User: The target is the anti-sigma factor antagonist from Ilumatobacter.

Target sequence: MDHQSDPSVDDLSVEADGNRLLVRGEIDAHTAPRLGQALEAIDGDVVLDLSETDFVDSSGLRVLVQHHQAFAARNSSMVIADPSSPVERVFELSSLDDFFDIRHS

Starting minibinder: QERSESEDEELEFLEKLIRYFKEKLEKIRRSGGDKHDRESRIEILEPLLEELEEMLEEAAKKK

Co-folded model of the target and the binder:
Amino acid sequence: MDHQSDPSVDDLSVEADGNRLLVRGEIDAHTAPRLGQALEAIDGDVVLDLSETDFVDSSGLRVLVQHHQAFAARNSSMVIADPSSPVERVFELSSLDDFFDIRHS
Amino acid sequence: QERSESEDEELEFLEKLIRYFKEKLEKIRRSGGDKHDRESRIEILEPLLEELEEMLEEAAKKK
Repeated sequence: MDHQSDPSVDDLSVEADGNRLLVRGEIDAHTAPRLGQALEAIDGDVVLDLSETDFVDSSGLRVLVQHHQAFAARNSSMVIADPSSPVERVFELSSLDDFFDIRHS
Repeated sequence: QERSESEDEELEFLEKLIRYFKEKLEKIRRSGGDKHDRESRIEILEPLLEELEEMLEEAAKKK
């Protein structure tokens, strides 16, 4: 029985398979730092699979923008793969759909 | 005092991005299009702009 749980852990999971990160749940102010830490651990290019990501808010968008630039600054790329419909909607509404490198399978 | 090229590039990037979103918000507020679409974009863009301005302030403090 947990005496206390960390809401950011409950709301987000990041599963790594090589340089592919599968992100499940919500990217918001509480969980975005954990996503950032996972991205920082990647050497070279990353594929960020957002197909099971249910939600992204402005804090999440900030982390994605920040790390897009961080990968570019070291001559690498952050590719966003298969964003879920709600996430793709957020990218479109925020006009970041042309900023990120988005791939659909 | 001198910043590295990487720090100058980050500041320039953030300044350009902030300017882009400020202009975009202004155009959206004046548009006559669908009210729900306009409100949805503003709801995302205003907090995002605030986050980017905070990033710029933090980056500028590092010098």

Reply: The structures and outcomes here are all computed predictions, not laboratory measurements.

User: What do F21W and M55D do to the starting binder?

Reply: The design ranks far lower. W21 hydrogen-bonds to the backbone of target S94, and D55 trades packing for polar bonds to target R62 and Q66. Binder E54 and E58 lose their salt bridges to R62, so the added acid may simply compete with them.

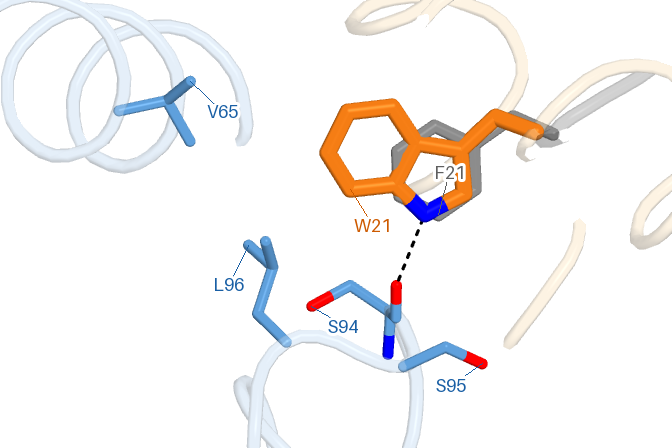
F21W near target V65, S94, S95 and L96, with the old side chain gray, the new one orange and target residues blue. In every panel, a dashed line is a polar contact in that particular model; the description keeps to bonds found in a majority of the models.

User: What about F13Y, L17P and D37A?

Reply: Predicted binding is much worse than at the start. Y13 shifts toward target A72 and A73, and binder K24 loses its hydrogen bond to target S95. Proline may distort the first helix, though its effect is not isolated.

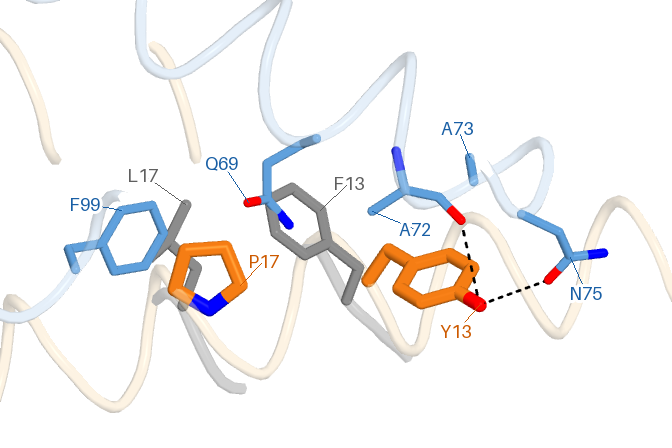
F13Y and L17P near target Q69, A72, A73 and F99, with the old binder laid onto the new pose.

User: And F13M with M55L?

Reply: This ranks lower, so the start remains the working design. M13 keeps target Q69 but gives up the ring's contacts with V65 and F99. L55 holds target R62 without reaching Q66.

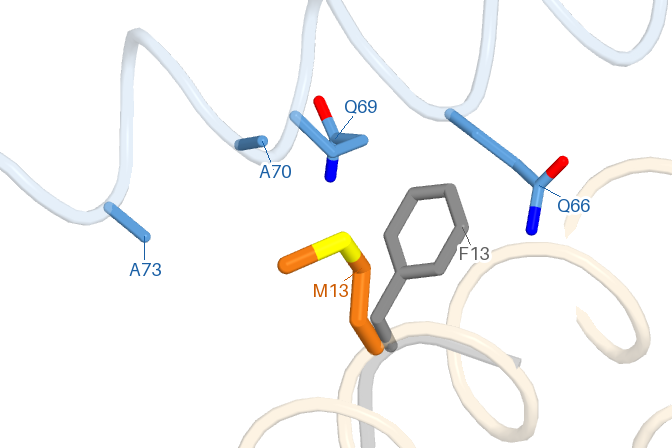
F13M near target Q66, Q69, A70 and A73, with the old binder laid onto the new pose.

User: How about F21L with M55L?

Reply: The modelled interface improves greatly, and this becomes the working design. L55 keeps methionine's contacts with target R62 and Q66, while L21 only grazes target L96, where phenylalanine rested. Binder L17 now meets target V65, and binder I44 reaches target S58 and L61. A smaller residue at 21 may let the helices settle closer, but neither mutation appears alone.

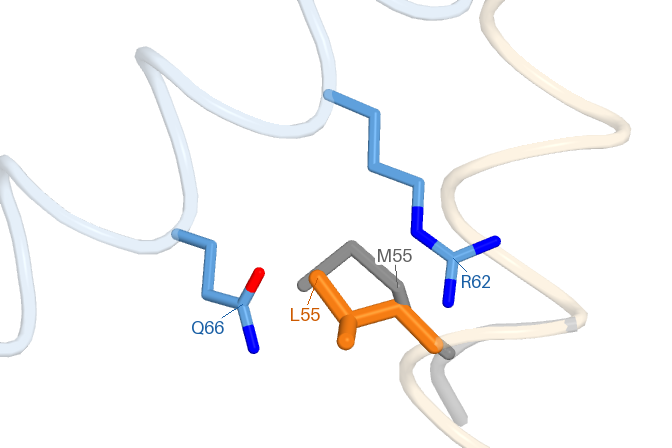
M55L beside target R62 and Q66.

User: What happens with L14S and P47A?

Reply: The design is predicted to bind worse. A47 largely loses proline's contact with target S58, and binder F13 leaves target V65. Position 14 has no consistent target contact either way, so any effect there is probably indirect.

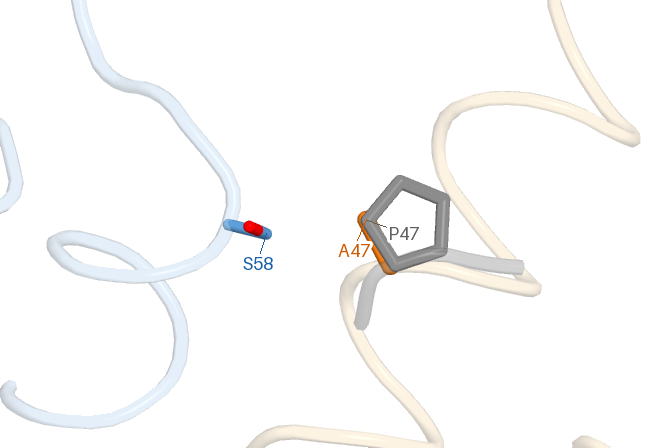
P47A beside target S58.

User: And E9M, F13M and I44M?

Reply: This ranks higher and becomes the working design. M9 rests on target A73, which glutamate only skimmed. M13 exchanges target V65 and F99 for A72 and a backbone hydrogen bond with Q69. M44 keeps target V90, L93 and S94 but releases D57, S58 and L61. Binder E10 also gains target A70 and A73, so broader packing along the first helix may explain the gain.

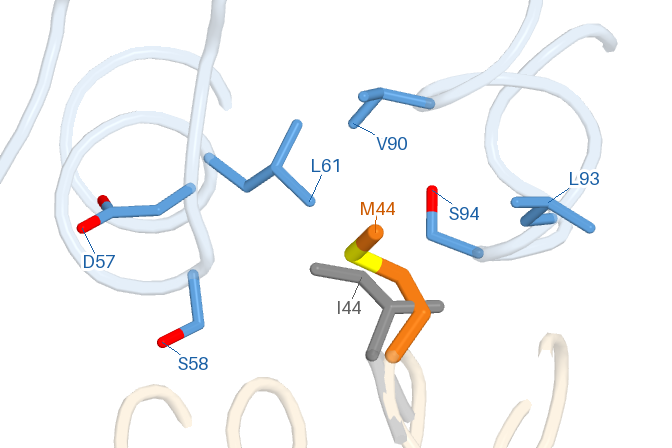
I44M among target D57, S58, L61, V90, L93 and S94.

User: What do P47A and A59Y do?

Reply: The ranking is about level, and neither mutation is kept. Binder position 47 now only brushes target S58 with either side chain, and position 59 makes no lasting target contact.

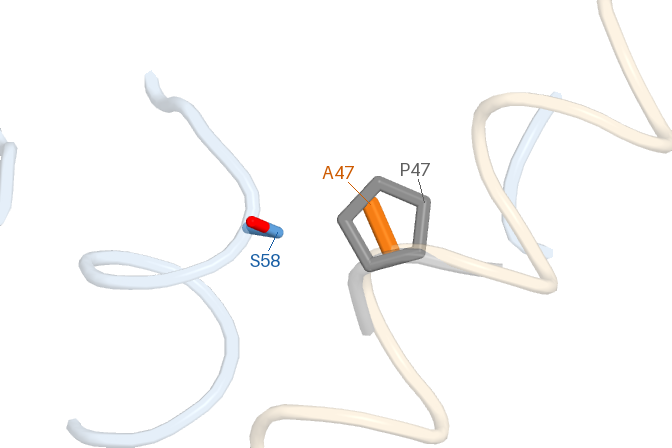
P47A next to target S58.

User: How do E10I, K24Q and L48Q fare?

Reply: The design ranks far lower, with no reliable placement on the target. Binder L48 normally lies against target L61 and L96, a nonpolar patch that probably suits glutamine poorly, though the other mutations may contribute.

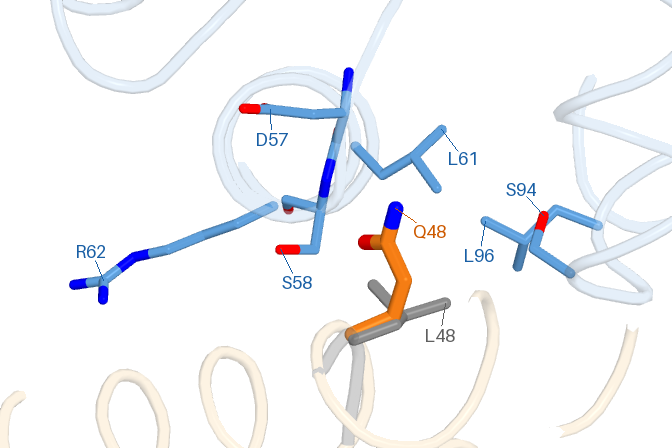
L48Q near target L61 and L96, with the variant laid onto the earlier pose.

User: What about E10K and Y20R?

Reply: The modelled interface deteriorates sharply. R20 gains a salt bridge to target D98, but K10 swaps packing on target A70 and A73 for a backbone hydrogen bond with Q69. Binder M9 and L17 lose contacts too, suggesting that the first helix shifts.

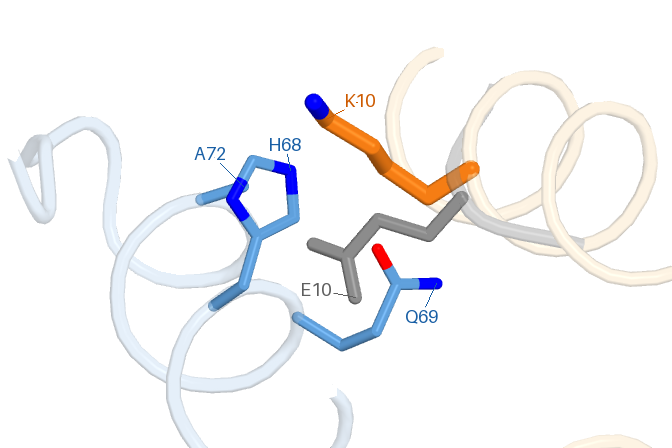
E10K near target H68, Q69 and A72, with the old binder laid onto the new pose.

User: And E10D, L14F and K24L?

Reply: Much weaker binding is predicted. F14 gains packing against target V65 and Q69, but binder M13 loses Q69, D10 leaves target A70 and A73, and L24 hardly reaches target S95. The new ring may displace its neighbours.

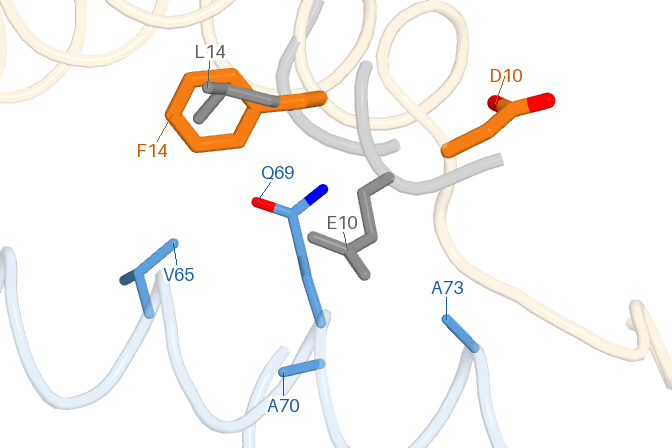
E10D and L14F beside target V65, Q69, A70 and A73.

User: What comes of E10K, L48V and E51K?

Reply: This ranks far lower, and its pose is uncertain. Binder E51 normally hydrogen-bonds to target S59 and pairs with R62. Lysine would plausibly repel that arginine, while valine shortens the side chain facing target L61 and L96.

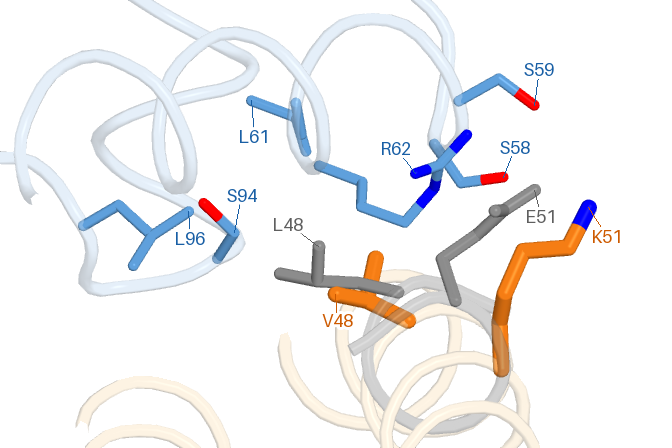
L48V and E51K near target S59, L61, R62 and L96.

User: How about L45M with E51D?

Reply: Predicted binding is worse. M45 adds contact with target S95, but D51 scarcely reaches target S58, S59 and R62, and binder E54 and E58 lose their salt bridges. Aspartate keeps the charge, so glutamate's length may matter.

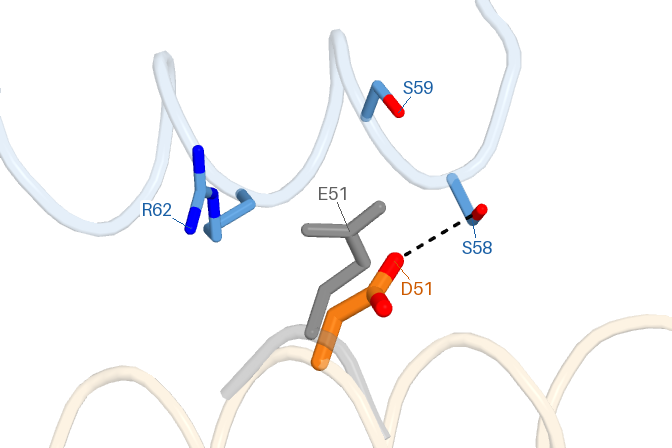
E51D beside target S58, S59 and R62.

User: And E51D with L52P?

Reply: The design ranks far lower. Here D51 does pair with target R62, although it lacks glutamate's hydrogen bond to target S59. P52 loses leucine's contact with target V65 and probably disrupts the second helix.

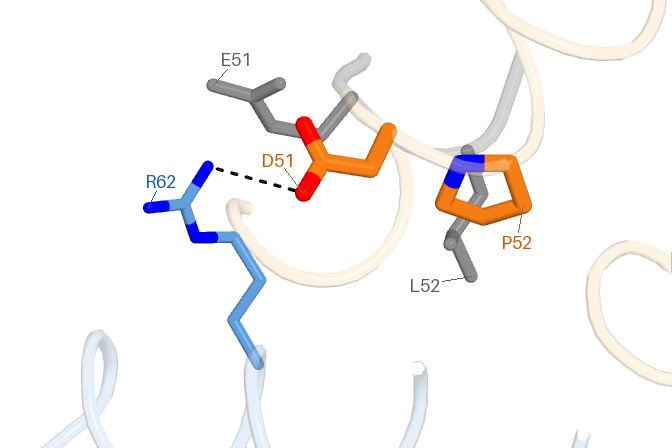
E51D and L52P near target R62, with the old binder laid onto the new pose.

User: What do E10T, L21E and L48S do?

Reply: They rank far below the working design and yield no dependable pose. Binder L21 and L48 both lie near target L96, so a charge and a small polar group there probably undermine the hydrophobic centre.

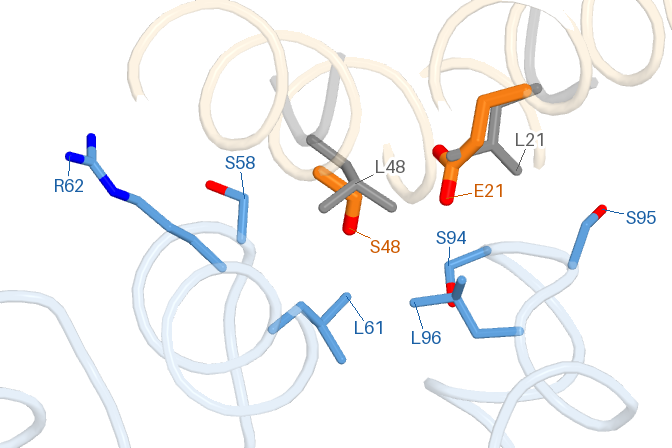
L48S and L21E near target L61, S94, S95 and L96, with the variant laid onto the earlier pose.

User: What about R41W, L52R and L55R?

Reply: The design is predicted to bind far worse and cannot be placed with confidence. Tryptophan cannot reproduce binder R41's salt bridge to target E92, and the new arginines would bring positive charge near target R62. Either could be responsible.

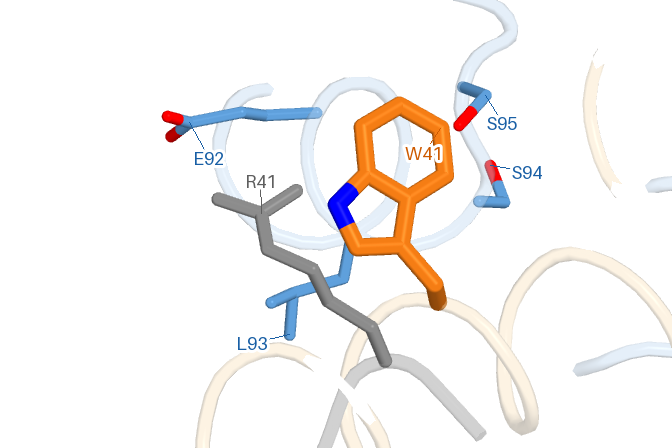
R41W near target E92 and L93, with the variant laid onto the earlier pose.

User: How do S6V and L55Q fare?

Reply: The modelled interface deteriorates greatly. Binder position 6 still only skims target A73, while Q55 keeps target R62 but loses Q66. Binder E10, M13 and S40 also shed contacts, hinting that leucine helps seat the whole binder.

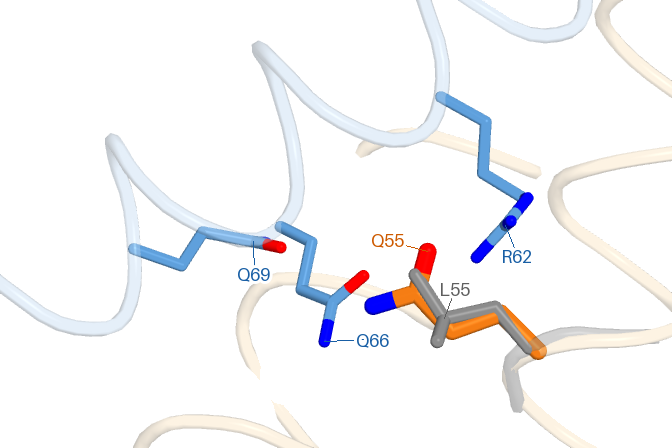
L55Q beside target R62, Q66 and Q69.

User: And S40A with L48V?

Reply: This ranks lower. A40 mostly lets go of target L93, and V48 touches target S58 instead of L61 and L96. Valine remains nonpolar but seems too short for that patch.

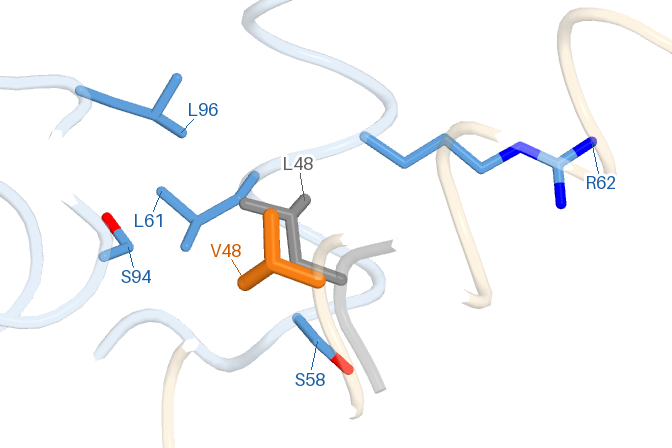
L48V near target S58, L61 and L96.

User: What happens with S6M and L55E?

Reply: Predicted binding falls steeply. M6 gains packing on target A73, but E55 makes little contact with target R62 and Q66, where leucine sat. Despite the nearby positive charge, this spot appears to prefer a nonpolar side chain.

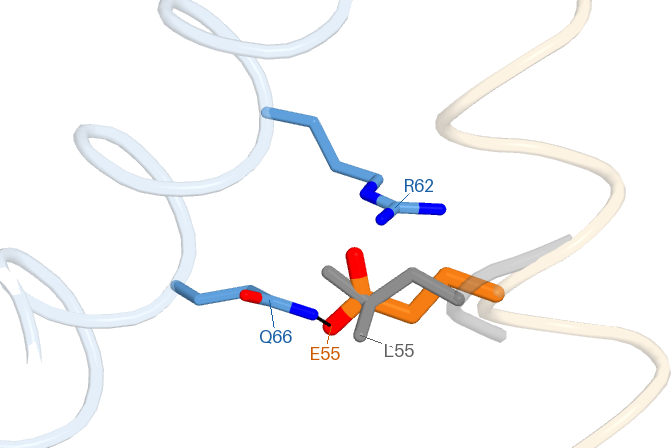
L55E beside target R62 and Q66.

User: How about K24L, L45I and L52E?

Reply: The design ranks far lower, with no trustworthy pose. The replaced residues touch target S95, S94 and V65, respectively. A charge against nonpolar V65 is a plausible cause, but there are no reliable new contacts to confirm it.

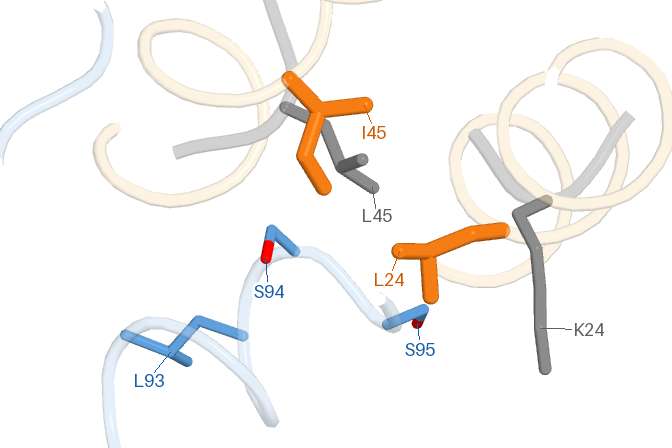
L45I and K24L near target L93, S94 and S95.

User: Which design is best overall?

Reply: The working design carrying E9M, F13M, F21L, I44M and M55L ranks far higher than the start, and its interface is confidently predicted.

Its sequence: QERSESEDMELEMLEKLIRYLKEKLEKIRRSGGDKHDRESRIEMLEPLLEELEELLEEAAKKK

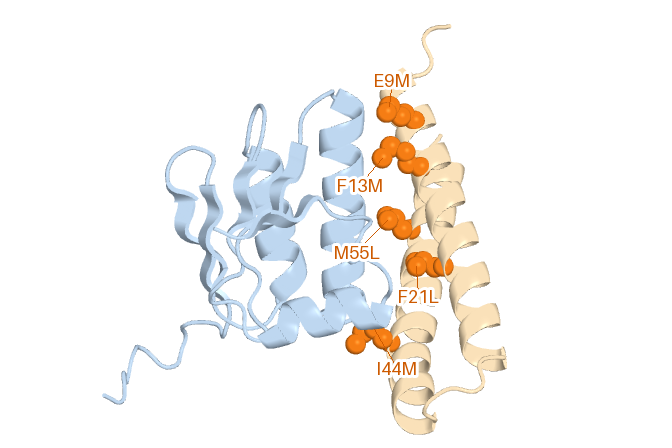
The whole final complex, with the target pale blue, the binder pale orange and side chains that differ from the start as orange spheres.

User: What does this target want from a binder?

Reply: The predictions favor two intact helices with a nonpolar centre. Binder L17, M44, L48 and L52 cover target L61, V65, V90, L93, L96 and F99, while binder L55 lies against target R62 and Q66. Leucine at binder position 21 and methionines at 9, 13 and 44 belong to favored combinations, though their separate contributions are unknown. Binder M9, E10 and M13 extend the interface over target Q69 to A73.

Around that centre, the predictions favor matched charges: binder E51, E54 and E58 around target R62, and binder R41 against target E92. They disfavor designs with proline at binder positions 17 or 52, polar or charged residues at 48, 52 or 55, shorter side chains at 48 or 51, or a replacement for E10, although each of these changes comes with other mutations.